# Fitting an antibody to a DUF3572 family protein

This site on a DUF3572 family protein from Pseudomonadota poses a mixed chemical problem. Its helices and loops set hydrophobic side chains beside acids, bases and exposed backbone. A binder has to cover the greasy parts while replacing the hydrogen bonds that polar groups lose when water is pushed aside.

Target sequence: MPRLRPDRITPDDAETIALQALGFLADDPQRVSRFLSLTGTDPGQLRAEAKNRDFQVATLDYMLSDESLLLAFCQEAGIDPIAIGPAHALLSGQS

Starting antibody Fv: VH: QVQLVQSGAEVKKPGASVKVSCKASGYIHTSDQINWMRQAPGQGLEWMGWILPYSGGTKYADKFQGRVTFTLDTSISTAYMELSRLRSDDTAVYYCARLYMYDRKLDYWGQGTLVTVSS VL: DVVMTQSPLSLPVTLGQPASISCRSSQSLEDIVGDNLLHWYLQKPGQSPQLLIYKASNRFSGVPDRFSGSGSGTDFTLKISRVEAEDVGVYYCMQSLGMRITFGQGTKLEIK

Structure prediction before any mutation:
């Protein structure tokens, strides 16, 4: 019988999760400003950087370093928090 | 392929509760959602909320907050929607559907469950 | 919540003629990489909704090429180049950009 299995996500899922996380940050001026400052990213380059795999990894690193931010993101986007660690691992291992 | 198979039609009296099941066959990704919609006779689709298929985290549409509960039994790959304090205007076909994370689309839908609330 | 407004709500069409359905959102549906998270569904009589177009312009597998989607931001259009009898039903647009999914009111396509 097919069943629901935790931790089963794909590389495409991982990319989407990272993009959703970035969109969540970008929707709040204070959050996005802090993130861009910490990553040394020019606000005008955000869309171009969003497609960059290393930037996607950095976005998930940032989320994983702040539990309250991570949980706020997951609730807003409707993403199970258990998926974030695996998503980060998939993106990090694809370089 | 994912298939979502729902429980059969129900007839209820006002004030009762109904619990509709949605059984998944195939794999639903950890990142996907199970969403619930309803459709009153001759009316459009109305979103009721979602449940996360592993942790059981939920979001309910404001209209249903306090009356609807989504649950899971992961051992049988089944999501449930329970609607309480039923009214005649809760008569509708209830659907579950998978939100596929990659494109954020509702690609697989259950067949629907007619719930009739009559005095 | 994002409000999705369809027009027309009723669409009688002669077989073989084109049809066009508009969907307008109360805010932009464009995500961080420029994809529009707007989708089109057809609900044929007595059936569950089925996906036609995802992310504004992509046809889902098995959908005939007489169906096309276009638009961006807040204005979207579904077109049927030549309506066939099997196209009868109610068409819905749906957005999934935020945590709350919302549907348009539906457009009932009928053969006149």
């Amino acid at each position: 019988m097919p069943r629901l299995r935790p931790d089963r996500i794909t590389p495409d899922d991982a990319e989407t999760i990272a993009l959703q996380a970035l969109g969540f940050l970008a929707d709040d001026p204070q959050r996005v400003s802090r993130f861009l400052s910490l990553t040394g990213t020019d606000p005008g380059q955000l869309r171009a950087e969003a497609k960059n795999r290393d930037f996607q990894v950095a976005t998930l690193d940032y989320m994983l370093s702040d539990e309250s931010l991570l949980l706020a993101f997951c609730q807003e986007a409707g993403i199970d928090p258990i998926a974030i660690g695996p998503a980060h691992a998939l993106l990090s291992g694809q370089s | 392929q994912v298939q979502l198979v729902q429980s059969g039609a129900e007839v209820k009296k006002p004030g009762a509760s109904v619990k509709v099941s949605c059984k998944a066959s195939g794999y639903i990704h950890t990142s996907d959602q199970i969403n619930w919609m309803r459709q009153a006779p001759g009316q459009g689709l109305e979103w009721m909320g979602w449940i996360l298929p592993y942790s059981g985290g939920t979001k309910y549409a404001d209209k249903f907050q306090g009356r609807v509960t989504f649950t899971l039994d992961t051992s049988i790959s089944t999501a449930y929607m329970e609607l309480s304090r039923l009214r005649s205007d809760d008569t509708a076909v209830y659907y579950c559907a998978r939100l596929y994370m990659y494109d954020r689309k509702l690609d697989y839908w259950g067949q629907g469950t007619l719930v009739t609330v009559s005095s | 919540d994002v409000v999705m407004t369809q027009s027309p709500l009723s669409l009688p069409v002669t077989l073989g003629q084109p049809a066009s359905i508009s969907c307008r959102s109360s805010q932009s549906l464009e995500d961080i990489v420029g994809d529009n998270l707007l989708h089109w569904y057809l609900q044929k009589p007595g059936q569950s909704p089925q996906l036609l177009i995802y992310k504004a312009s992509n046809r889902f597998s098995g959908v005939p090429d007489r169906f096309s989607g276009s638009g961006s931001g807040t204005d979207f259009t579904l077109k049927i180049s030549r309506v066939e009898a099997e196209d009868v039903g109610v068409y819905y647009c749906m957005q999934s950009l935020g945590m709350r999914i919302t549907f348009g009111q539906g457009t009932k396509l009928e053969i006149k």

Each candidate is built on the running best, initially this Fv, and compared with it. All structures and binding outcomes here are computational estimates, and none has been measured. Numbering is sequential along each chain rather than by an antibody scheme.

## 1. Heavy-chain positions 26 and 54

Problem: What do heavy-chain G26E and Y54H do together?

Solution: Predicted binding is weaker. In CDR-H2, Y54 lies against target L4, R5 and P6 and hydrogen-bonds to the R5 backbone, while heavy-chain G26 only grazes the target. Histidine may cover that loop less well, but the candidate has no reliable pose, and either substitution could be responsible.

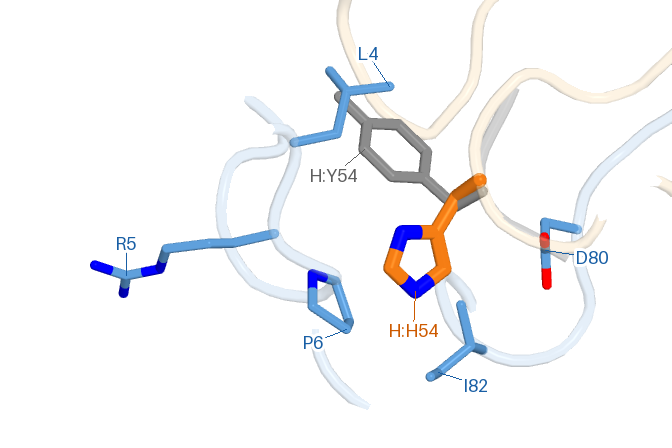
Heavy-chain Y54H near target L4, R5 and P6, with the old side chain gray, the new one orange and target residues blue. These views use one predicted model apiece and draw its polar contacts as dashes; the discussion ignores those that don't recur across predictions.

## 2. CDR-H2 and light-chain position 37

Problem: How does a candidate with heavy-chain L52E, Y54R and T58S plus light-chain L37Y fare?

Solution: Computed binding goes down. Heavy-chain L52 rests on target G78, I79 and D80, so glutamate would bring one acid close to another. Repulsion is plausible, though the new geometry is uncertain and the loop-covering heavy-chain Y54 is also replaced.

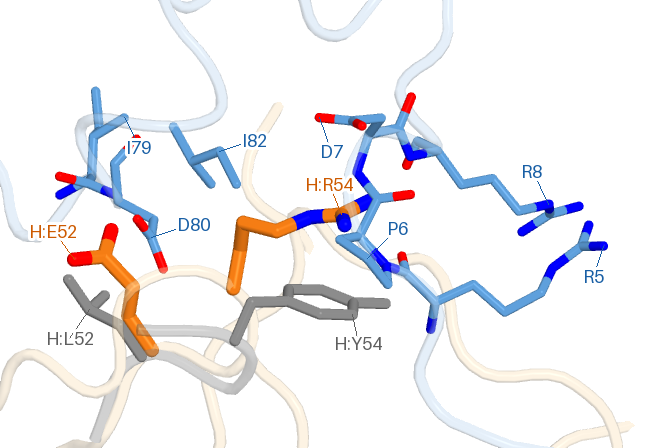
Heavy-chain Y54R and L52E, overlaid on the earlier pose, with target R5, P6, I79 and D80.

## 3. Light-chain position 32

Problem: What happens with light-chain I32E alone?

Solution: It is predicted to impair binding. This CDR-L1 isoleucine nestles among target L19, L22, L46 and A50. The glutamate cannot be placed with confidence, but burying a charge among those hydrocarbon side chains would probably be costly.

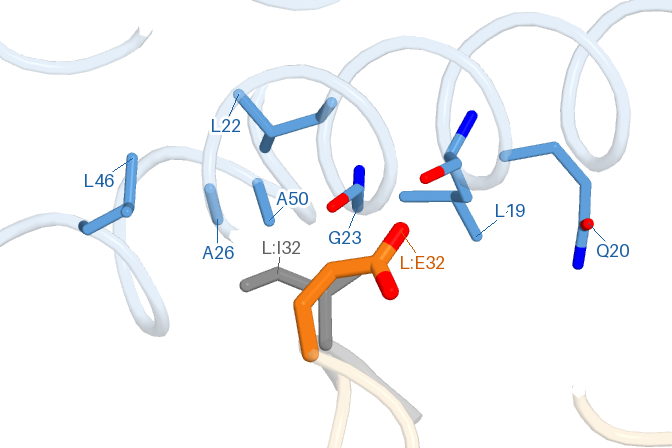
Light-chain I32E, overlaid on the earlier pose, with target L19, L22, L46 and A50.

## 4. Heavy-chain position 52

Problem: How does heavy-chain L52Y compare with the running best?

Solution: Predicted binding is weaker. Leucine fits against target G78 through D80, and a longer, rigid aromatic side chain may not suit that space. With no dependable new pose, crowding remains an inference.

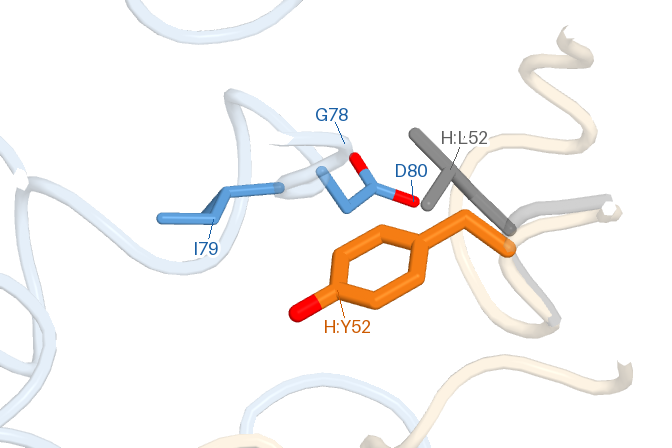
Heavy-chain L52Y, superimposed on the earlier pose, with target G78, I79 and D80.

## 5. CDR-H1, CDR-H2 and CDR-L3

Problem: What follows from heavy-chain Y27Q, S31Y and Y54W with light-chain M99S?

Solution: The combination is predicted to impair binding. Originally, heavy-chain Y27 and Y54 both touch target R5, heavy-chain S31 hydrogen-bonds to target D13, and light-chain M99 leans on target E76. All these sites change at once and the resulting complex is uncertain, so no single cause emerges.

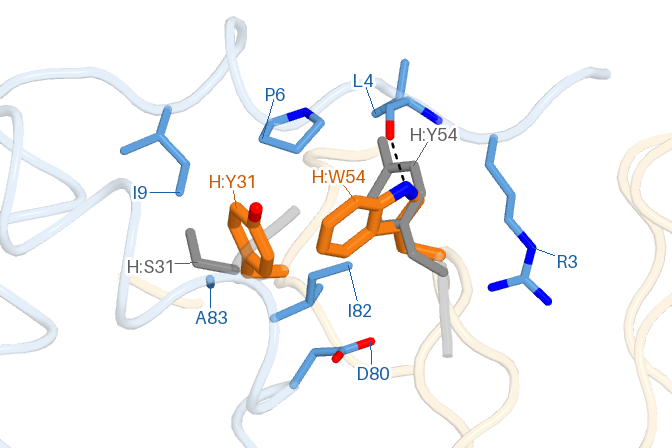
Heavy-chain Y54W and S31Y with target L4, P6, I9 and A83.

## 6. Light-chain position 31

Problem: What does the charge reversal light-chain D31R do?

Solution: Computed binding goes down. The aspartate only brushes target R47, but charges act at a distance, so arginine may turn attraction into repulsion. No trustworthy pose is available to check this.

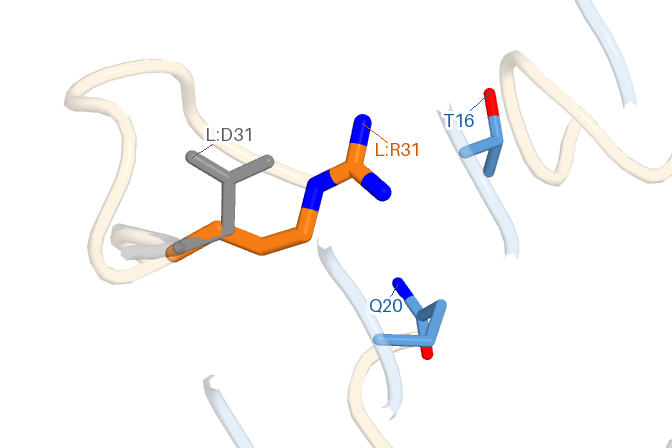
Light-chain D31R, overlaid on the earlier pose, with target T16 and Q20.

## 7. Heavy-chain position 53

Problem: What is the effect of heavy-chain P53I?

Solution: Predicted binding is weaker. The proline touches target L4, and its ring restricts the CDR-H2 backbone. Isoleucine is also nonpolar, which suggests that shape or rigidity matters here, although its placement is unresolved.

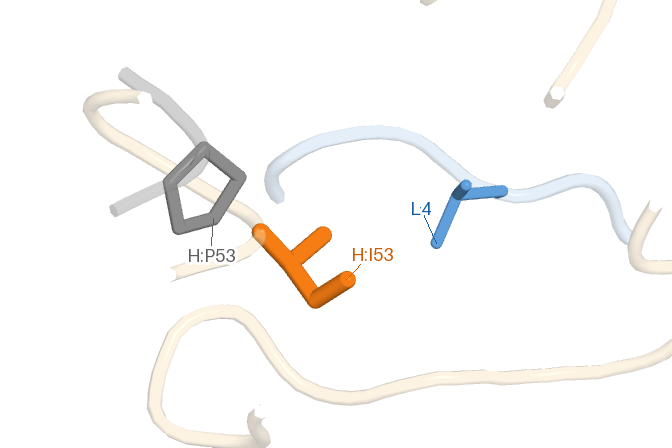
Heavy-chain P53I beside target L4.

## 8. CDR-H1, CDR-H2 and CDR-L1

Problem: How do heavy-chain T30E, P53D and Y54E fare alongside light-chain G34W?

Solution: They are predicted to impair binding. Heavy-chain T30 hydrogen-bonds to the backbone of target R5, D7 and R8, while heavy-chain P53 and Y54 cover target L4. Carboxylates cannot donate those bonds and make poor covers for leucine. That may explain the result, but the pose is uncertain and the added tryptophan could contribute.

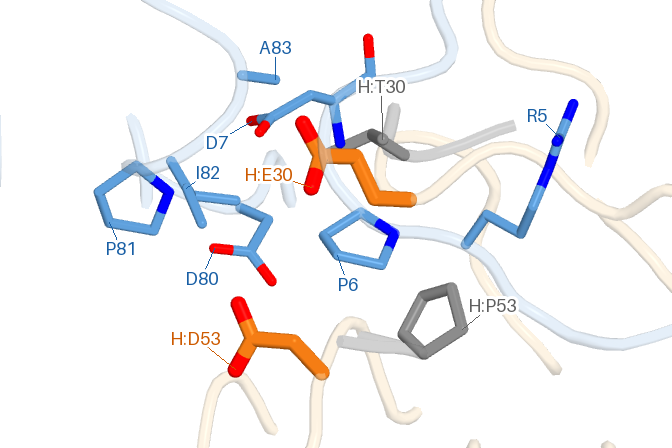
Heavy-chain T30E and P53D, superimposed on the earlier pose, with target R5, D7, D80 and A83.

## 9. CDR-H2, CDR-H3 and CDR-L1

Problem: What comes of heavy-chain L52I, Y100F and R104Q with light-chain D31W?

Solution: Computed binding goes down. In the running best, heavy-chain L52 meets target G78 through D80 and heavy-chain R104 meets target Q20; the other two positions make only glancing contact. Isoleucine branches closer to the backbone than leucine and may fit differently, but without a settled pose the cause stays open.

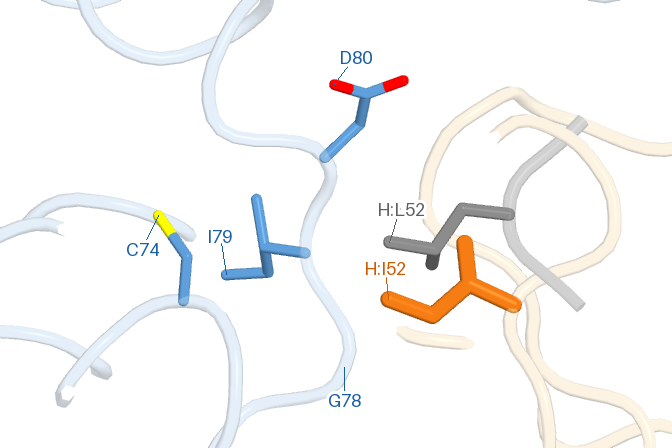
Heavy-chain L52I with target C74, G78, I79 and D80.

## 10. CDR1 and CDR3 of both chains

Problem: What do heavy-chain S31I and R104F do with light-chain V33E and M99R?

Solution: Predicted binding is weaker. The original heavy-chain residues contact target D13 and Q20, light-chain V33 touches target L19 and K51, and light-chain M99 touches target E76. A charge beside target L19 is one possible cost. No reliable complex emerges, and a group result cannot rank its individual members.

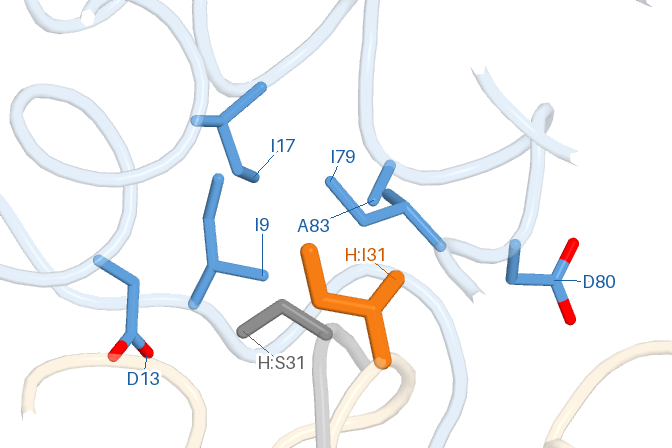
Heavy-chain S31I, overlaid on the earlier pose, with target I9, D13 and I17.

## 11. Heavy-chain positions 27 and 55

Problem: How does the pair of heavy-chain Y27Q and S55D perform?

Solution: It is predicted to impair binding. Heavy-chain S55 hydrogen-bonds to target D80 through both backbone and hydroxyl, and aspartate would replace that hydroxyl with a like charge. Losing the heavy-chain Y27 ring against target R5 may also matter; the model is too uncertain to tell.

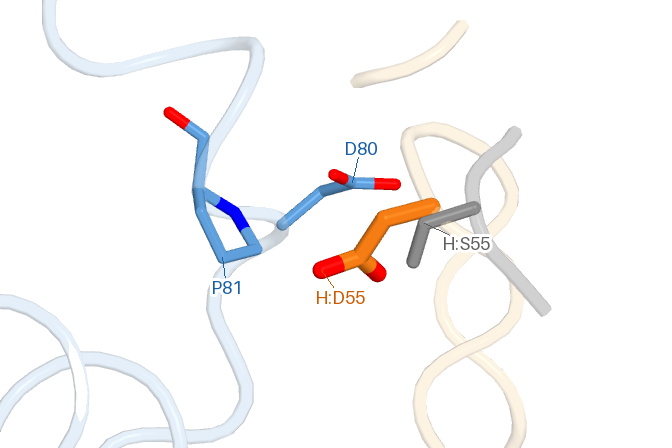
Heavy-chain S55D, superimposed on the earlier pose, with target D80 and P81.

## 12. Heavy-chain position 31

Problem: What happens with heavy-chain S31L alone?

Solution: Predicted binding is stronger, and this candidate becomes the running best. Serine's hydrogen bond to target D13 gives way to leucine packing against D13 and I17. Covering this helical surface is apparently worth more than the polar contact.

The interface shifts elsewhere too. Heavy-chain Y54 leaves target R5 and gains I82, the heavy-chain T58 backbone bonds to target Q75, and heavy-chain L52 loses target I79.

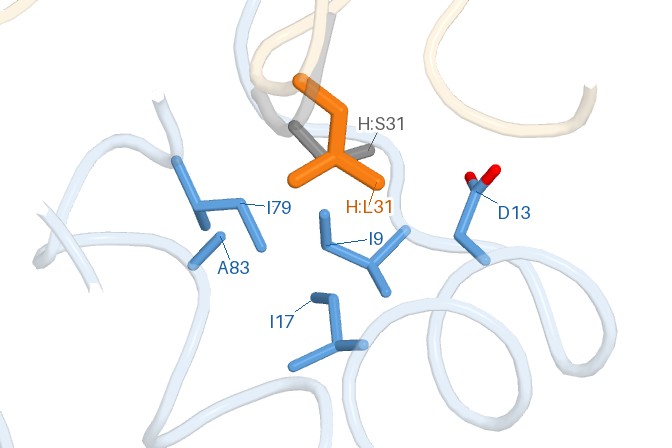
Heavy-chain S31L with target I9, D13 and I17.

## 13. CDR-H1, CDR-H3 and CDR-L1

Problem: What follows from heavy-chain I28E, T30Y and Y102R with light-chain I32L?

Solution: Computed binding is about the same, so the running best stays. Heavy-chain position 28 lets go of target L4, which heavy-chain Y30 picks up in place of target A83. Heavy-chain R102 keeps contact with target D12 and adds a salt bridge to D13 and a hydrogen bond to T10. Light-chain L32 touches target L22 and R47 but loses L19 and L46. Gains and losses may cancel.

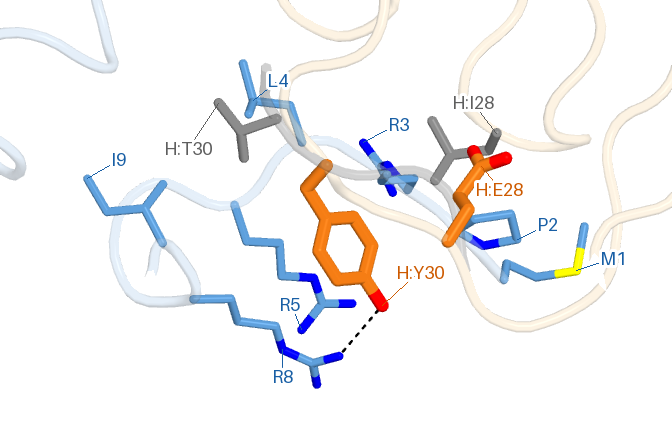
Heavy-chain T30Y and I28E with target L4, R5, R8 and I9.

## 14. Heavy-chain positions 31 and 33

Problem: What do heavy-chain L31I and Q33N do together?

Solution: Computed binding goes up sharply, and both substitutions enter the running best. Isoleucine keeps target D13 and I17 and adds T16, while the shorter asparagine preserves the hydrogen bond to the target G78 backbone. Heavy-chain L52 regains target I79 and heavy-chain M101 engages target Q20, though heavy-chain Y102 slips off target D12.

The pair may seat the heavy chain more snugly against the helix, but neither can take sole credit. The same isoleucine appears in candidate 10, a reminder that outcomes depend on accompanying substitutions.

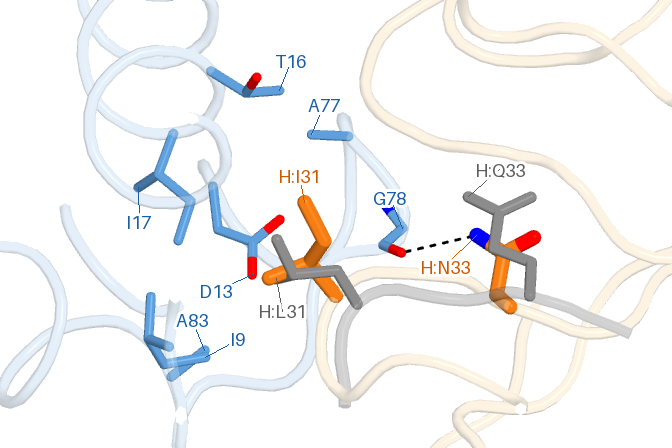
Heavy-chain L31I and Q33N with target D13, T16, I17 and G78.

## 15. Heavy-chain positions 29 and 30

Problem: What is the effect of heavy-chain H29P and T30P?

Solution: Predicted binding is essentially unchanged, and neither is kept. Heavy-chain position 29 loses its hydrogen bond to target D13, position 30 still touches target I9, and heavy-chain Y102 returns to target D12. Either the lost bond is worth little, or the regained contact and a stiffer loop offset it.

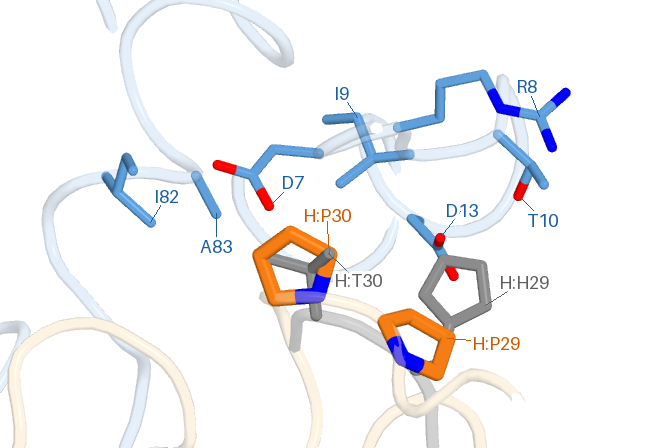
Heavy-chain T30P and H29P with target R8, I9 and D13.

## 16. CDR-H3 and CDR-L3

Problem: How do heavy-chain M101Q and Y102K fare with light-chain M99S and R100P?

Solution: They are predicted to improve binding, and all four join the running best. Heavy-chain Q101 retains methionine's contact with target I79 and its backbone bond to target Q20, while the new amide bonds to Q20 and the backbone of target A77 and G78. Heavy-chain K102 forms a salt bridge with target D12, which tyrosine only skims.

Light-chain S99 exchanges packing against target E76 for hydrogen bonds to it, while light-chain position 100 has no lasting contact before or after. Heavy-chain W50 and K59 also engage target E76 as contacts with target Q75 fade. Better polar pairing probably helps, though the individual contributions cannot be separated.

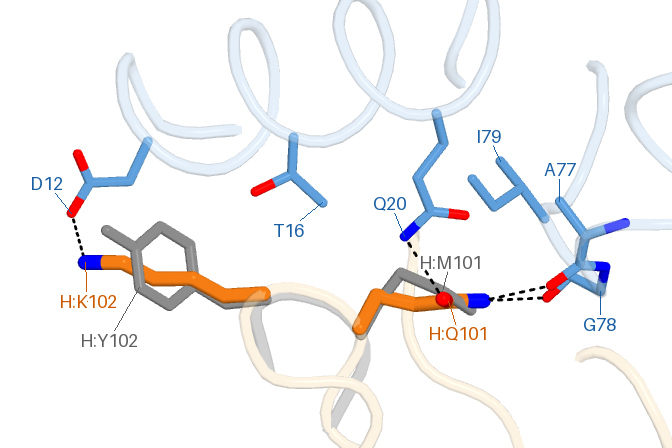
Heavy-chain M101Q and Y102K with target D12, Q20, A77, G78 and I79.

## 17. CDR-H1, CDR-H3 and light-chain position 32

Problem: What comes of heavy-chain Y27H, N33Y and K102R with light-chain I32L?

Solution: Predicted binding is much weaker. Heavy-chain N33 bonds to the target G78 backbone, where tyrosine may be too bulky, whereas heavy-chain Y27 has no stable contact to lose. The arginine and leucine both appear in candidate 13 without a net penalty. That points toward heavy-chain N33Y, although the background differs and no dependable pose confirms it.

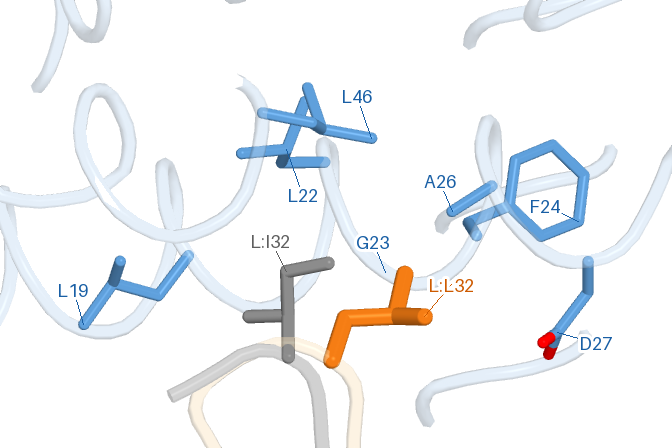
Light-chain I32L, overlaid on the earlier pose, with target L19, L22 and L46.

## 18. CDR-H2, CDR-H3 and light-chain positions 32 and 33

Problem: What do heavy-chain L52Q and Q101L do with light-chain I32S and V33D?

Solution: Computed binding goes down steeply. Leucine cannot reproduce the amide hydrogen bonds of heavy-chain Q101. Meanwhile, polar side chains replace heavy-chain L52 against target I79 and the light-chain pair covering target L19, L22 and L46. The chemistry looks mismatched in both directions, though the pose is unresolved and no substitution is isolated.

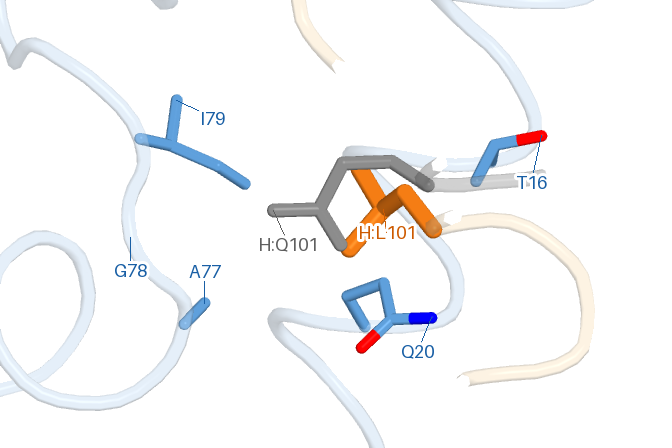
Heavy-chain Q101L with target Q20, A77, G78 and I79.

## What this target wants from a binder

Candidate 16 is the best overall, with far stronger predicted binding than the start. It carries heavy-chain S31I, Q33N, M101Q and Y102K, plus light-chain M99S and R100P.

Final sequence: VH: QVQLVQSGAEVKKPGASVKVSCKASGYIHTIDNINWMRQAPGQGLEWMGWILPYSGGTKYADKFQGRVTFTLDTSISTAYMELSRLRSDDTAVYYCARLYQKDRKLDYWGQGTLVTVSS VL: DVVMTQSPLSLPVTLGQPASISCRSSQSLEDIVGDNLLHWYLQKPGQSPQLLIYKASNRFSGVPDRFSGSGSGTDFTLKISRVEAEDVGVYYCMQSLGSPITFGQGTKLEIK

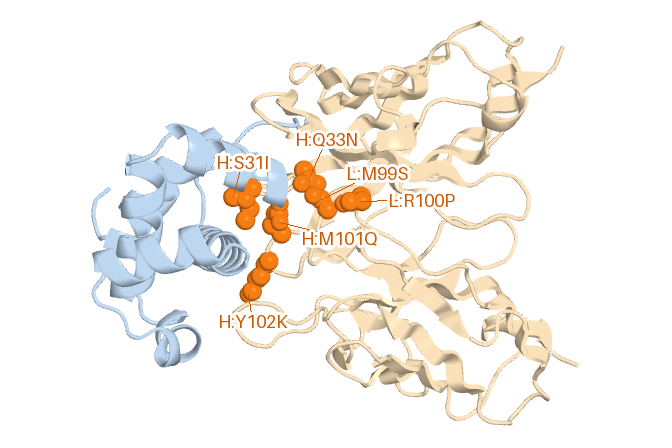
The whole final complex, with the target pale blue, the binder pale orange and side chains that differ from the start as orange spheres.

The predictions favor aliphatic side chains at three places: heavy-chain I31 against target D13, T16 and I17; heavy-chain L52 along target G78 through D80; and light-chain I32 and V33 over the patch around target L19. They also favor keeping heavy-chain P53, next to the Y54 ring that covers target P6 and I82.

Around these, the favored design uses matched polar groups. The amides of heavy-chain N33 and Q101 bond to the target backbone at G78, with Q101 also reaching target Q20. Serines at heavy-chain 55 and light-chain 99 bond to target D80 and E76, respectively, and lysines at heavy-chain 59 and 102 pair with target E76 and D12. Several of these choices are supported only in combination.

Single substitutions argue against an acid at light-chain 32, arginine at light-chain 31, tyrosine at heavy-chain 52 and isoleucine at heavy-chain 53. More tentatively, the predictions disfavor acids facing target D80, a bulky ring at heavy-chain 33 and loss of the amide at heavy-chain 101.